Scientist: The site on tail completion protein gp17, from Bacillaceae, mixes aromatic rings with charged and polar groups across strands and loops. How does a nanobody cover the oily parts without stranding polar groups away from water?

The target sequence is MNQLVLSILEPLGVPVAFQTYTGDKTTYITFFEYNQQGALSADDEEIKTVHSLQVDVWSQGNYVQLVKDVKNAMKQAGFIRAFETEFYEDDTDYYHKVIRFNYVSDTE

The starting nanobody is DVQLQASGGGSVQAGGSLRLSCVASQNISYINVLGWYRQVPGSQRERVALIINGKIHYAGSVEGRFTISRDNAKNSIYLQMNNLKPEDSAVYYCRALNSQEYWGQGTQVTVSS

Predicted complex (target, then binder):
């Protein structure tokens, strides 16, 4: 999962980090799985896993196009957008876009 | 839903120290924003200290005196408050933000001169 998400988002030209970013850039992307549900069934030879992924886009500037590019890249990779919202942290002037996706894969 | 339980408040004389704790009902390693706010009756809540994706920010009035920290193994964040002043008297609330914003119930800090 992590390598897949990195391969989708790194081409967008900003830092992409798992969970946290402590570098010095003011526009970046973080991501994590927040609700990995195991496949149902012990009787089935093939088990599916539903991955619930959160992608967070952070910026002290305009990030409208970057957010669109994230949504498009994830959609083209087979992720289904489940939820989005936005916050502003005025102490640090960070805009924060939260986007949640679902993805179904074979269980490892 | 994240549930937050704040504790550690109390009464102390000016110059004293207190340590606030906030325990979360779930794993805080996946929470983007963790912090402490405070509120005096009749005023808006004000930000005291924040952790945003591993970066720490303090309000100017508390910098050098207060230290925020986190312990992911205990699902907790802390606020160490040193050299307390009467102006620090307030109800202190912990905050967690991910896909939604969650608040603790608050803990009273009273600093007497």
């Amino acid at each position: 999962m992590n390598q897949l998400v990195l391969s989708i988002l790194e081409p967008l030209g900003v830092p992409v980090a798992f969970q946290t970013y402590t570098g010095d850039k003011t526009t970046y992307i973080t991501f994590f799985e927040y609700n990995q549900q195991g496949a149902l069934s012990a009787d089935d030879e093939e088990i599916k896993t539903v991955h619930s992924l959160q992608v967070d886009v952070w910026s002290q500037g305009n990030y409208v196009q970057l957010v669109k590019d994230v949504k498009n890249a994830m959609k083209q990779a087979g992720f289904i957008r489940a939820f989005e919202t936005e916050f502003y942290e005025d102490d640090t002037d960070y805009y924060h876009k939260v986007i949640r996706f679902n993805y179904v894969s074979d269980t490892e | 839903d994240v549930q937050l339980q704040a504790s550690g408040g109390g009464s102390v004389q000016a110059g004293g120290s207190l340590r606030l704790s906030c325990v979360a009902s779930q794993n805080i390693s996946y929470i983007n924003v963790l912090g402490w706010y405070r509120q005096v009756p009749g005023s808006q809540r004000e930000r005291v200290a924040l952790i945003i994706n591993g970066k720490i920010h303090y309000a100017g009035s508390v910098e050098g005196r207060f230290t925020i920290s986190r312990d992911n193994a205990k699902n907790s964040i802390y606020l160490q408050m040193n050299n307390l002043k009467p102006e620090d008297s307030a109800v202190y609330y912990c905050r967690a933000l991910n896909s939604q914003e969650y608040w603790g119930q608050g803990t009273q800090v009273t600093v007497s001169s």

Colleague: All the structures and binding effects here are computed, not measured, and may be mistaken. Residues are numbered sequentially along each chain, with no antibody scheme. The starting design has no dependable placement on the target.

Scientist: In the first trial, does the binder mutation Ile52Leu, in CDR2, raise, lower or preserve binding?

Colleague: It is predicted to raise it. The binder now settles into a defined position, with Leu52 against the target's Trp58 and Glu89. Leucine branches farther from the backbone than isoleucine, which may suit that surface, though there are no reliable earlier contacts to compare. This becomes the running best.

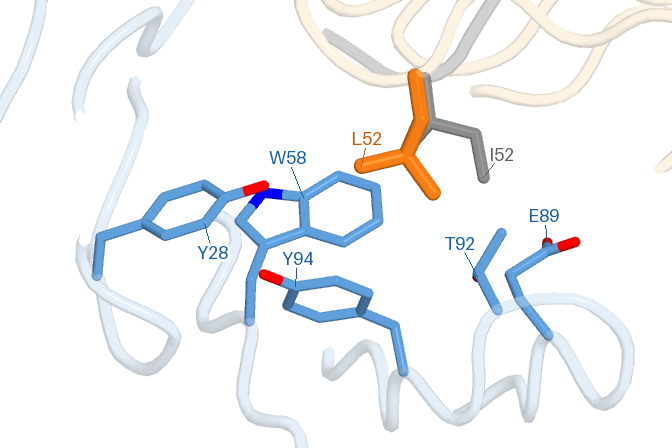
Ile52Leu near target Tyr28, Trp58, Glu89, Thr92 and Tyr94, with the old side chain gray, the new one orange and target residues blue. In every panel, a dashed line is a polar contact in that particular model; only those that persist from model to model count as bonds in the text.

Scientist: What is the expected effect of Leu97Arg, in CDR3?

Colleague: It is expected to enhance binding. Leucine rests on the target's Phe87. Arginine keeps that contact and adds a salt bridge to target Glu89 and a hydrogen bond to target His96. Those gains seem to outweigh binder Val33 leaving target Trp58, and Arg97 is carried forward.

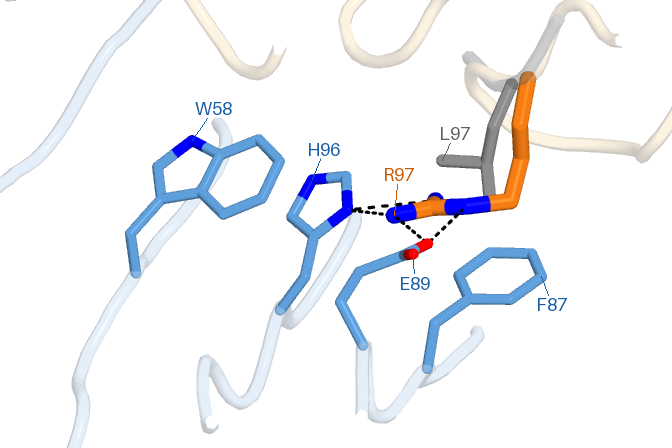
Leu97Arg with target Trp58, Phe87, Glu89 and His96.

Scientist: How would Arg97Ala change the interaction?

Colleague: It would weaken it greatly, by prediction. The binder no longer has a credible placement. A methyl group presumably cannot replace arginine's reach to the target's Phe87, Glu89 and His96, so Arg97 stays.

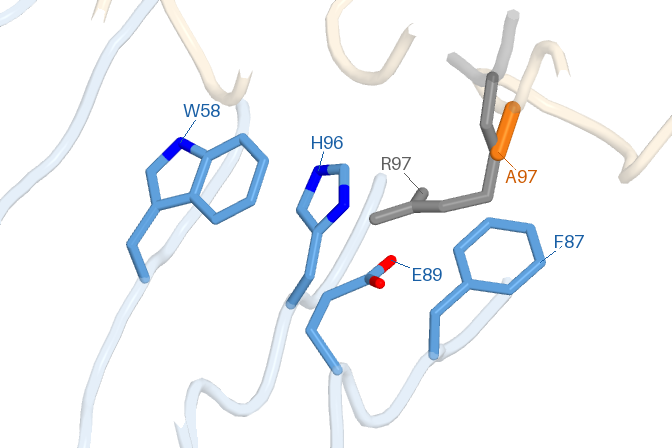
Arg97Ala beside target Trp58, Phe87, Glu89 and His96.

Scientist: Could Ser29Arg, in CDR1, cost the binder some of its grip?

Colleague: No, the modelled grip stays about as before. Serine only grazes the target's Gln19, and arginine does the same, so the added charge apparently finds no partner. The running best keeps Ser29.

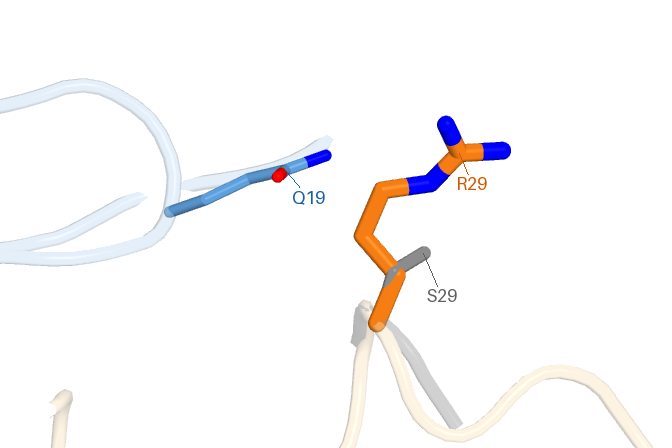
Ser29Arg near target Gln19.

Scientist: Does Arg97Gln give better affinity than the running best has?

Colleague: No, poorer predicted affinity, and the placement becomes uncertain. Glutamine can form hydrogen bonds, but it is shorter and neutral, so it cannot reproduce the salt bridge to the target's Glu89. That probably contributes to the loss, and Arg97 remains.

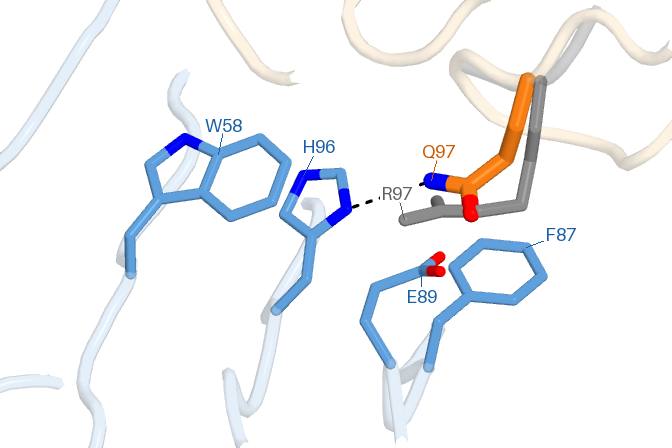
Arg97Gln with target Trp58, Phe87, Glu89 and His96.

Scientist: Consider Asn53Asp, in CDR2. Does it raise, lower or preserve binding?

Colleague: It roughly preserves computed binding. Asparagine hydrogen-bonds to the target's Tyr28 and leans on its Trp58. Aspartate keeps that bond and gives up Trp58, but touches target Thr20 and Tyr28 and bonds to the backbone of target Tyr21. Binder Leu52 and Arg97 also gain packing. The cost of taking a charge out of water may offset these additions. Asn53 is retained.

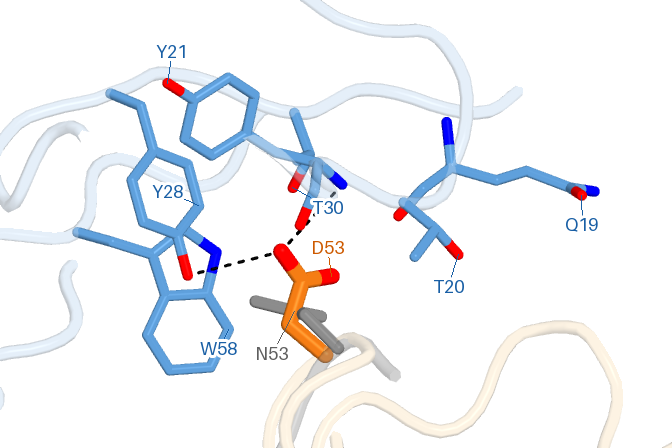
Asn53Asp among target Gln19, Thr20, Tyr21, Tyr28, Thr30 and Trp58.

Scientist: Briefly, what should Val33Tyr, in CDR1, do to binding?

Colleague: It is expected to diminish it. Tyrosine keeps valine's contact with the target's Glu89 and adds a hydrogen bond to it, while binder Glu101 reaches target Phe87. However, binder Leu52 loses Glu89 and binder Asn32 loses target His96. The larger ring may displace its neighbours, so Val33 stays.

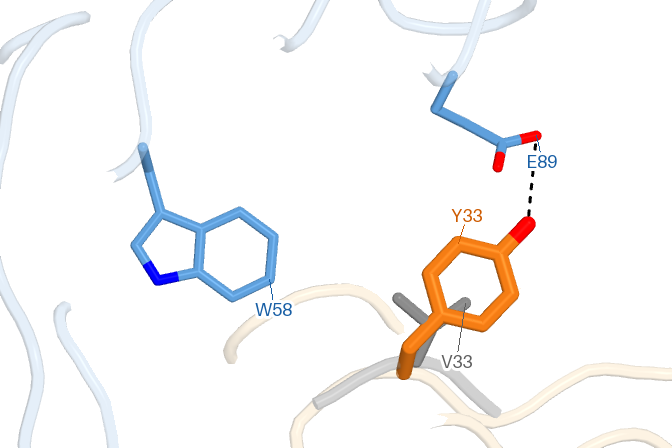
Val33Tyr beside target Trp58 and Glu89.

Scientist: How would Tyr30Pro, also in CDR1, change the interaction?

Colleague: It would strengthen it, according to the prediction. Both side chains lie against the target's Gln19 and Phe32, so the differences appear nearby. Binder Asn32 leaves target His96 and hydrogen-bonds to target Thr20 and the backbone of target Gln19, and binder Val33 regains target Trp58. Proline restricts the backbone and may hold the loop in a helpful shape. It joins the running best.

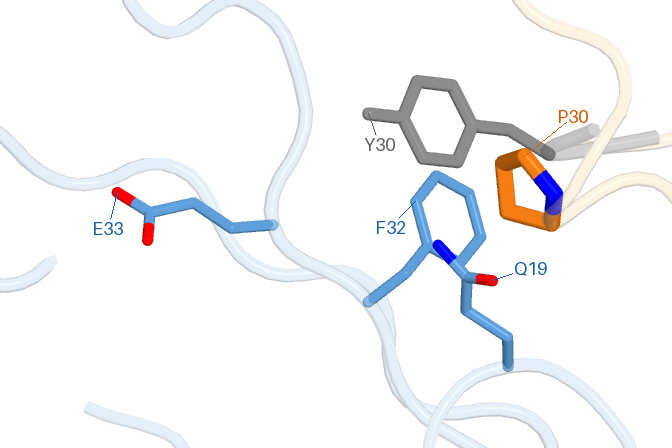
Tyr30Pro with target Gln19, Phe32 and Glu33.

Scientist: With Pro30 in place, could the reversal Arg97Leu cost some grip?

Colleague: Yes, the predicted grip loosens sharply, and no trustworthy binding position remains. Leucine has no way to supply arginine's polar bonds to the target's Glu89 and His96, and the change in CDR1 apparently cannot compensate. Arg97 is kept.

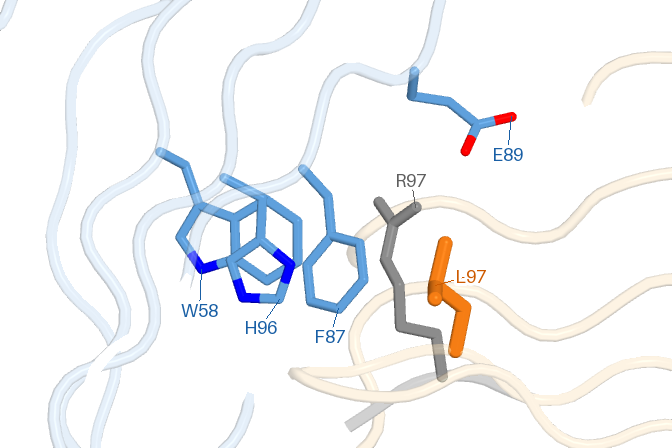
Arg97Leu, overlaid on the earlier design's pose, with target Trp58, Phe87, Glu89 and His96.

Scientist: Does Leu50Pro, in CDR2, improve on the affinity of the running best?

Colleague: No, the computed affinity is poorer. Leucine sits against the target's Glu89, whereas proline merely brushes its Asp91. Binder Asn32 trades its bonds to target Gln19 and Thr20 for bonds to target Gln54 and Asp56 and contact with His96, and binder Val33 slips off target Trp58. Leu50 may help position the wider interface, and it stays.

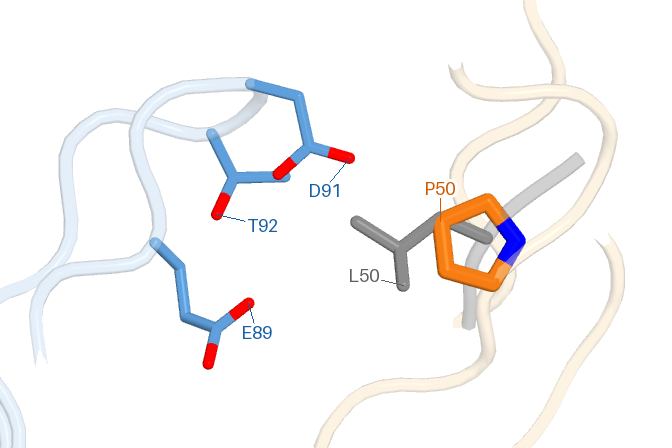
Leu50Pro near target Glu89, Asp91 and Thr92.

Scientist: Take Ser29His. Does binding rise, fall or hold?

Colleague: It falls steeply in the prediction. Serine lightly touches the target's Gln19 and Thr20, and histidine only Gln19. Binder Pro30 also loses Gln19, and binder Asn32 loses its hydrogen bonds to that target loop. Size alone is a poor explanation, since arginine is tolerated here, although that trial precedes Pro30. Histidine may disturb the new loop arrangement. Ser29 remains.

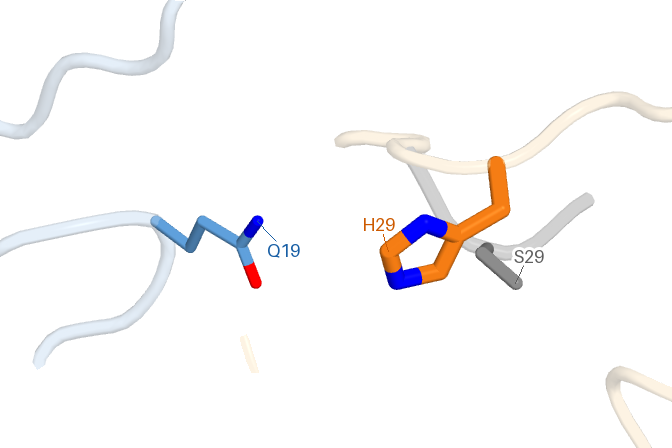
Ser29His near target Gln19, with the old binder overlaid on the new pose.

Scientist: What effect do you expect from Leu50Asn?

Colleague: It is expected to diminish binding. Asparagine gains a hydrogen bond to the target's Asp91 but gives up leucine's contact with its Glu89. As with proline, binder Asn32 switches partners and binder Val33 leaves target Trp58. The new bond seems not to repay that rearrangement, so the running best keeps Leu50.

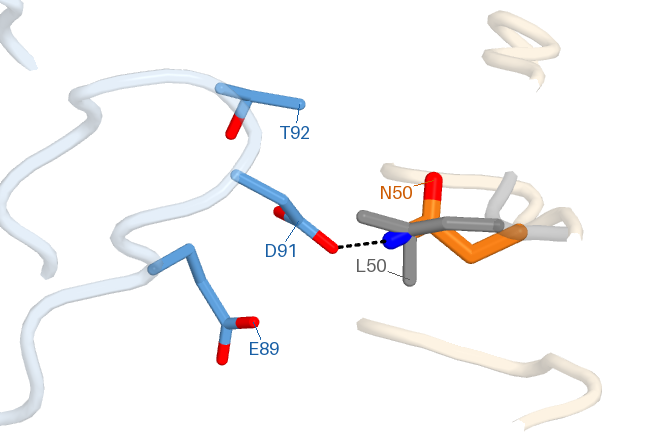
Leu50Asn with target Glu89, Asp91 and Thr92.

Scientist: And how would Leu50Phe change the interaction?

Colleague: It would weaken it severely, as modelled. The ring lies on the target's Asp91 and Thr92 instead of its Glu89. Binder Arg47 gains a salt bridge to Glu89, and binder Glu101 no longer sits close to that like charge, yet binder Asn32 loses its bond to target Thr20. The contacts don't explain so large a drop, but all these replacements lose both leucine's Glu89 contact and the Thr20 bond. Leu50 stays.

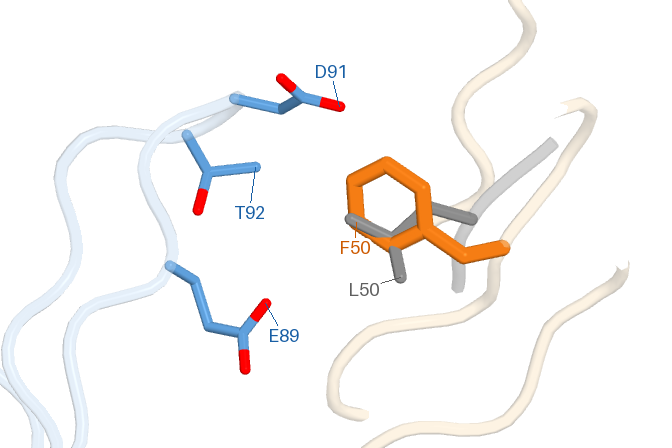
Leu50Phe beside target Glu89, Asp91 and Thr92.

Scientist: Could His57Phe, in CDR2, loosen the binder's grip?

Colleague: No, the predicted grip tightens. Either ring rests against the target's Thr92, so the contacts alone don't account for the gain. Phenylalanine sheds water more easily than histidine and may be a better partner for threonine's methyl group. Phe57 is carried forward.

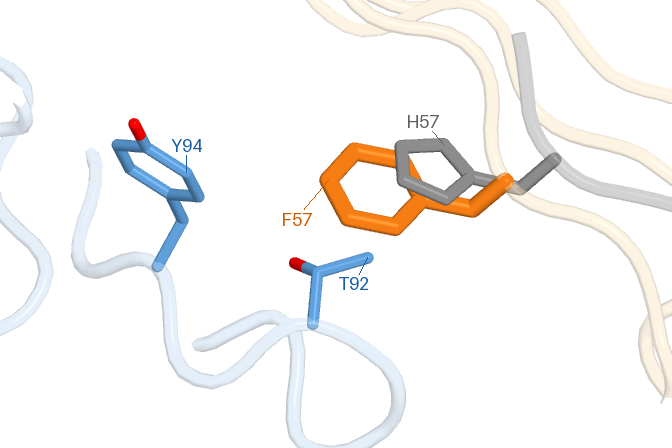
His57Phe near target Thr92 and Tyr94.

Scientist: Does Arg97Lys give better affinity than the running best?

Colleague: No, far poorer predicted affinity. Lysine keeps the contact with target Phe87 and the salt bridge to target Glu89, but not the hydrogen bond to target His96. Binder Tyr37 and Arg47 gain hydrogen bonds to target Asp91, while Arg47 loses its salt bridge there. Binder Asn32 also loses target Thr20, and binder Glu101 loses Phe87. Charge alone seems insufficient, perhaps because arginine's flat, branched tip can bond in several directions. Arg97 remains.

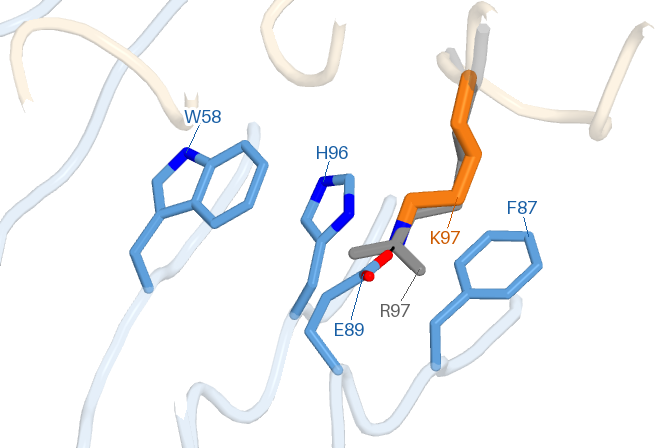
Arg97Lys with target Trp58, Phe87, Glu89 and His96.

Scientist: Consider Ser99Val, in CDR3. Does it raise, lower or preserve binding?

Colleague: It raises computed binding. Serine hydrogen-bonds to the target's Arg100, whereas valine nestles against both that residue and target Phe83. Binder Asn98 gains a hydrogen bond to target Gln54, and binder Glu101 leaves target Phe87. Covering an aromatic ring may be worth more than a hydrogen bond that water could also supply. Val99 enters the running best.

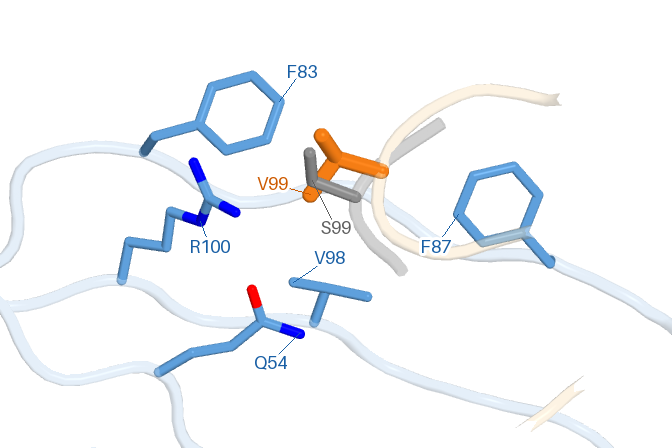
Ser99Val among target Gln54, Phe83, Phe87, Val98 and Arg100.

Scientist: In short, what is the expected effect of Arg97Glu?

Colleague: It is expected to diminish binding greatly, leaving no reliable placement. Where arginine pairs with the target's Glu89 and engages its Phe87 and His96, glutamate would bring a second negative charge. Repulsion probably adds to the loss of arginine's bonds. Arg97 is retained.

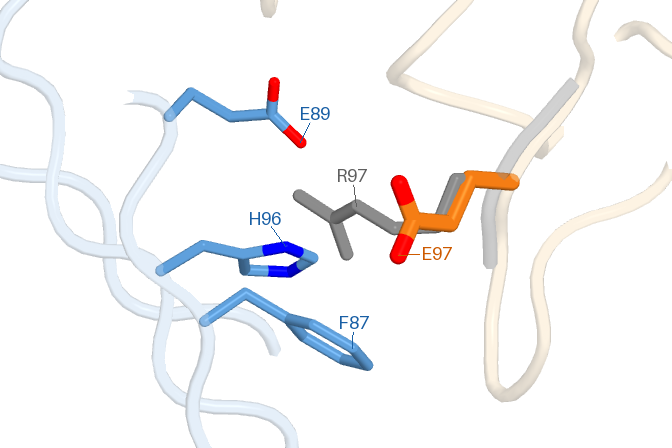
Arg97Glu, overlaid on the earlier design's pose, with target Phe87, Glu89 and His96.

Scientist: How would Asn32Lys, in CDR1, change the interaction?

Colleague: It would weaken it considerably in the prediction. Lysine keeps asparagine's contacts with the target's Gln19 backbone and Trp58, reaches its Phe32 and His96, and forms a salt bridge with its Asp56. But the bond to target Thr20 goes. Despite new hydrogen bonds elsewhere, binder Val33 leaves Trp58, binder Asn53 loses packing against target Tyr28, and binder Arg47 loses its salt bridge to target Asp91. The long side chain may unsettle the overall fit, so Asn32 stays.

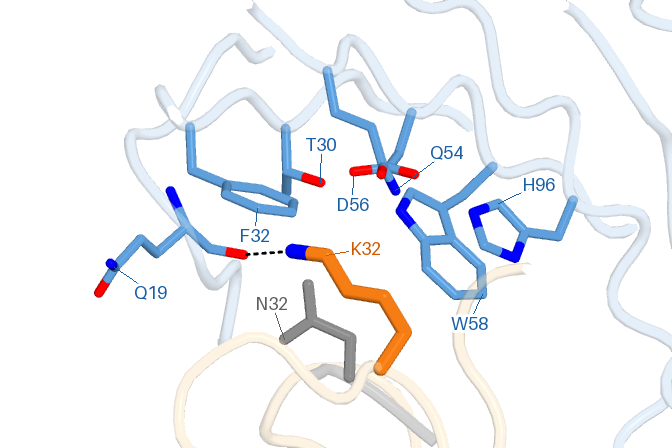
Asn32Lys among target Gln19, Thr30, Phe32, Gln54, Asp56, Trp58 and His96.

Scientist: Which design is the best overall, then?

Colleague: The one carrying Tyr30Pro, Ile52Leu, His57Phe, Leu97Arg and Ser99Val. It is predicted to bind far better than the start, with a confidently modelled interface.

Its sequence is DVQLQASGGGSVQAGGSLRLSCVASQNISPINVLGWYRQVPGSQRERVALILNGKIFYAGSVEGRFTISRDNAKNSIYLQMNNLKPEDSAVYYCRARNVQEYWGQGTQVTVSS

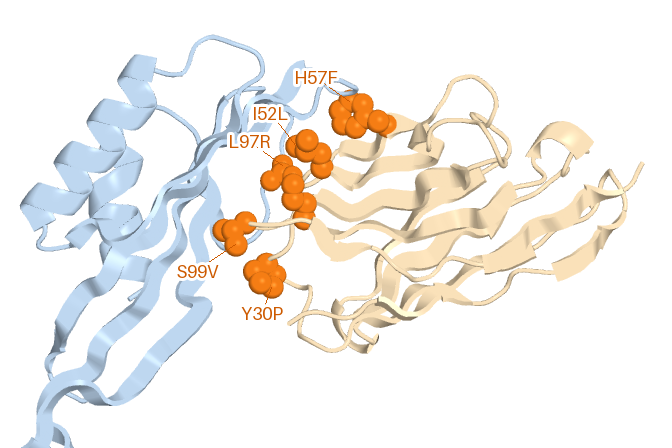
The whole final complex, with the target pale blue, the binder pale orange and side chains that differ from the start as orange spheres.

Scientist: What does this target want from a binder?

Colleague: The predictions most clearly favor arginine at binder position 97, lying against target Phe87 while bonding to target Glu89 and His96. Binder Arg95 also pairs with Glu89, and framework Arg47 with target Asp91, though neither is tested by mutation.

They also favor well-fitted nonpolar side chains on the binder: Leu52 among target Trp58, Glu89, Thr92 and Tyr94, Val33 against Trp58 and Glu89, Phe57 on Thr92, Val99 against target Phe83 and Arg100, and Pro30 beside target Phe32.

Small polar residues appear to secure the fit. Binder Asn32 bonds to target Thr20 and the Gln19 backbone, and binder Asn53 to target Tyr28, where aspartate does about as well. Binder Gly54, Lys55 and Asn98 add hydrogen bonds to the target's Tyr21 backbone, Tyr94 and Gln54, respectively.

On the binder, the predictions argue against replacing Arg97, even with lysine, and against proline, asparagine or phenylalanine in place of Leu50. They also disfavor tyrosine at 33, lysine at 32, and histidine at 29 next to Pro30. A new hydrogen bond or salt bridge tends not to pay when it comes at the expense of the surrounding contacts.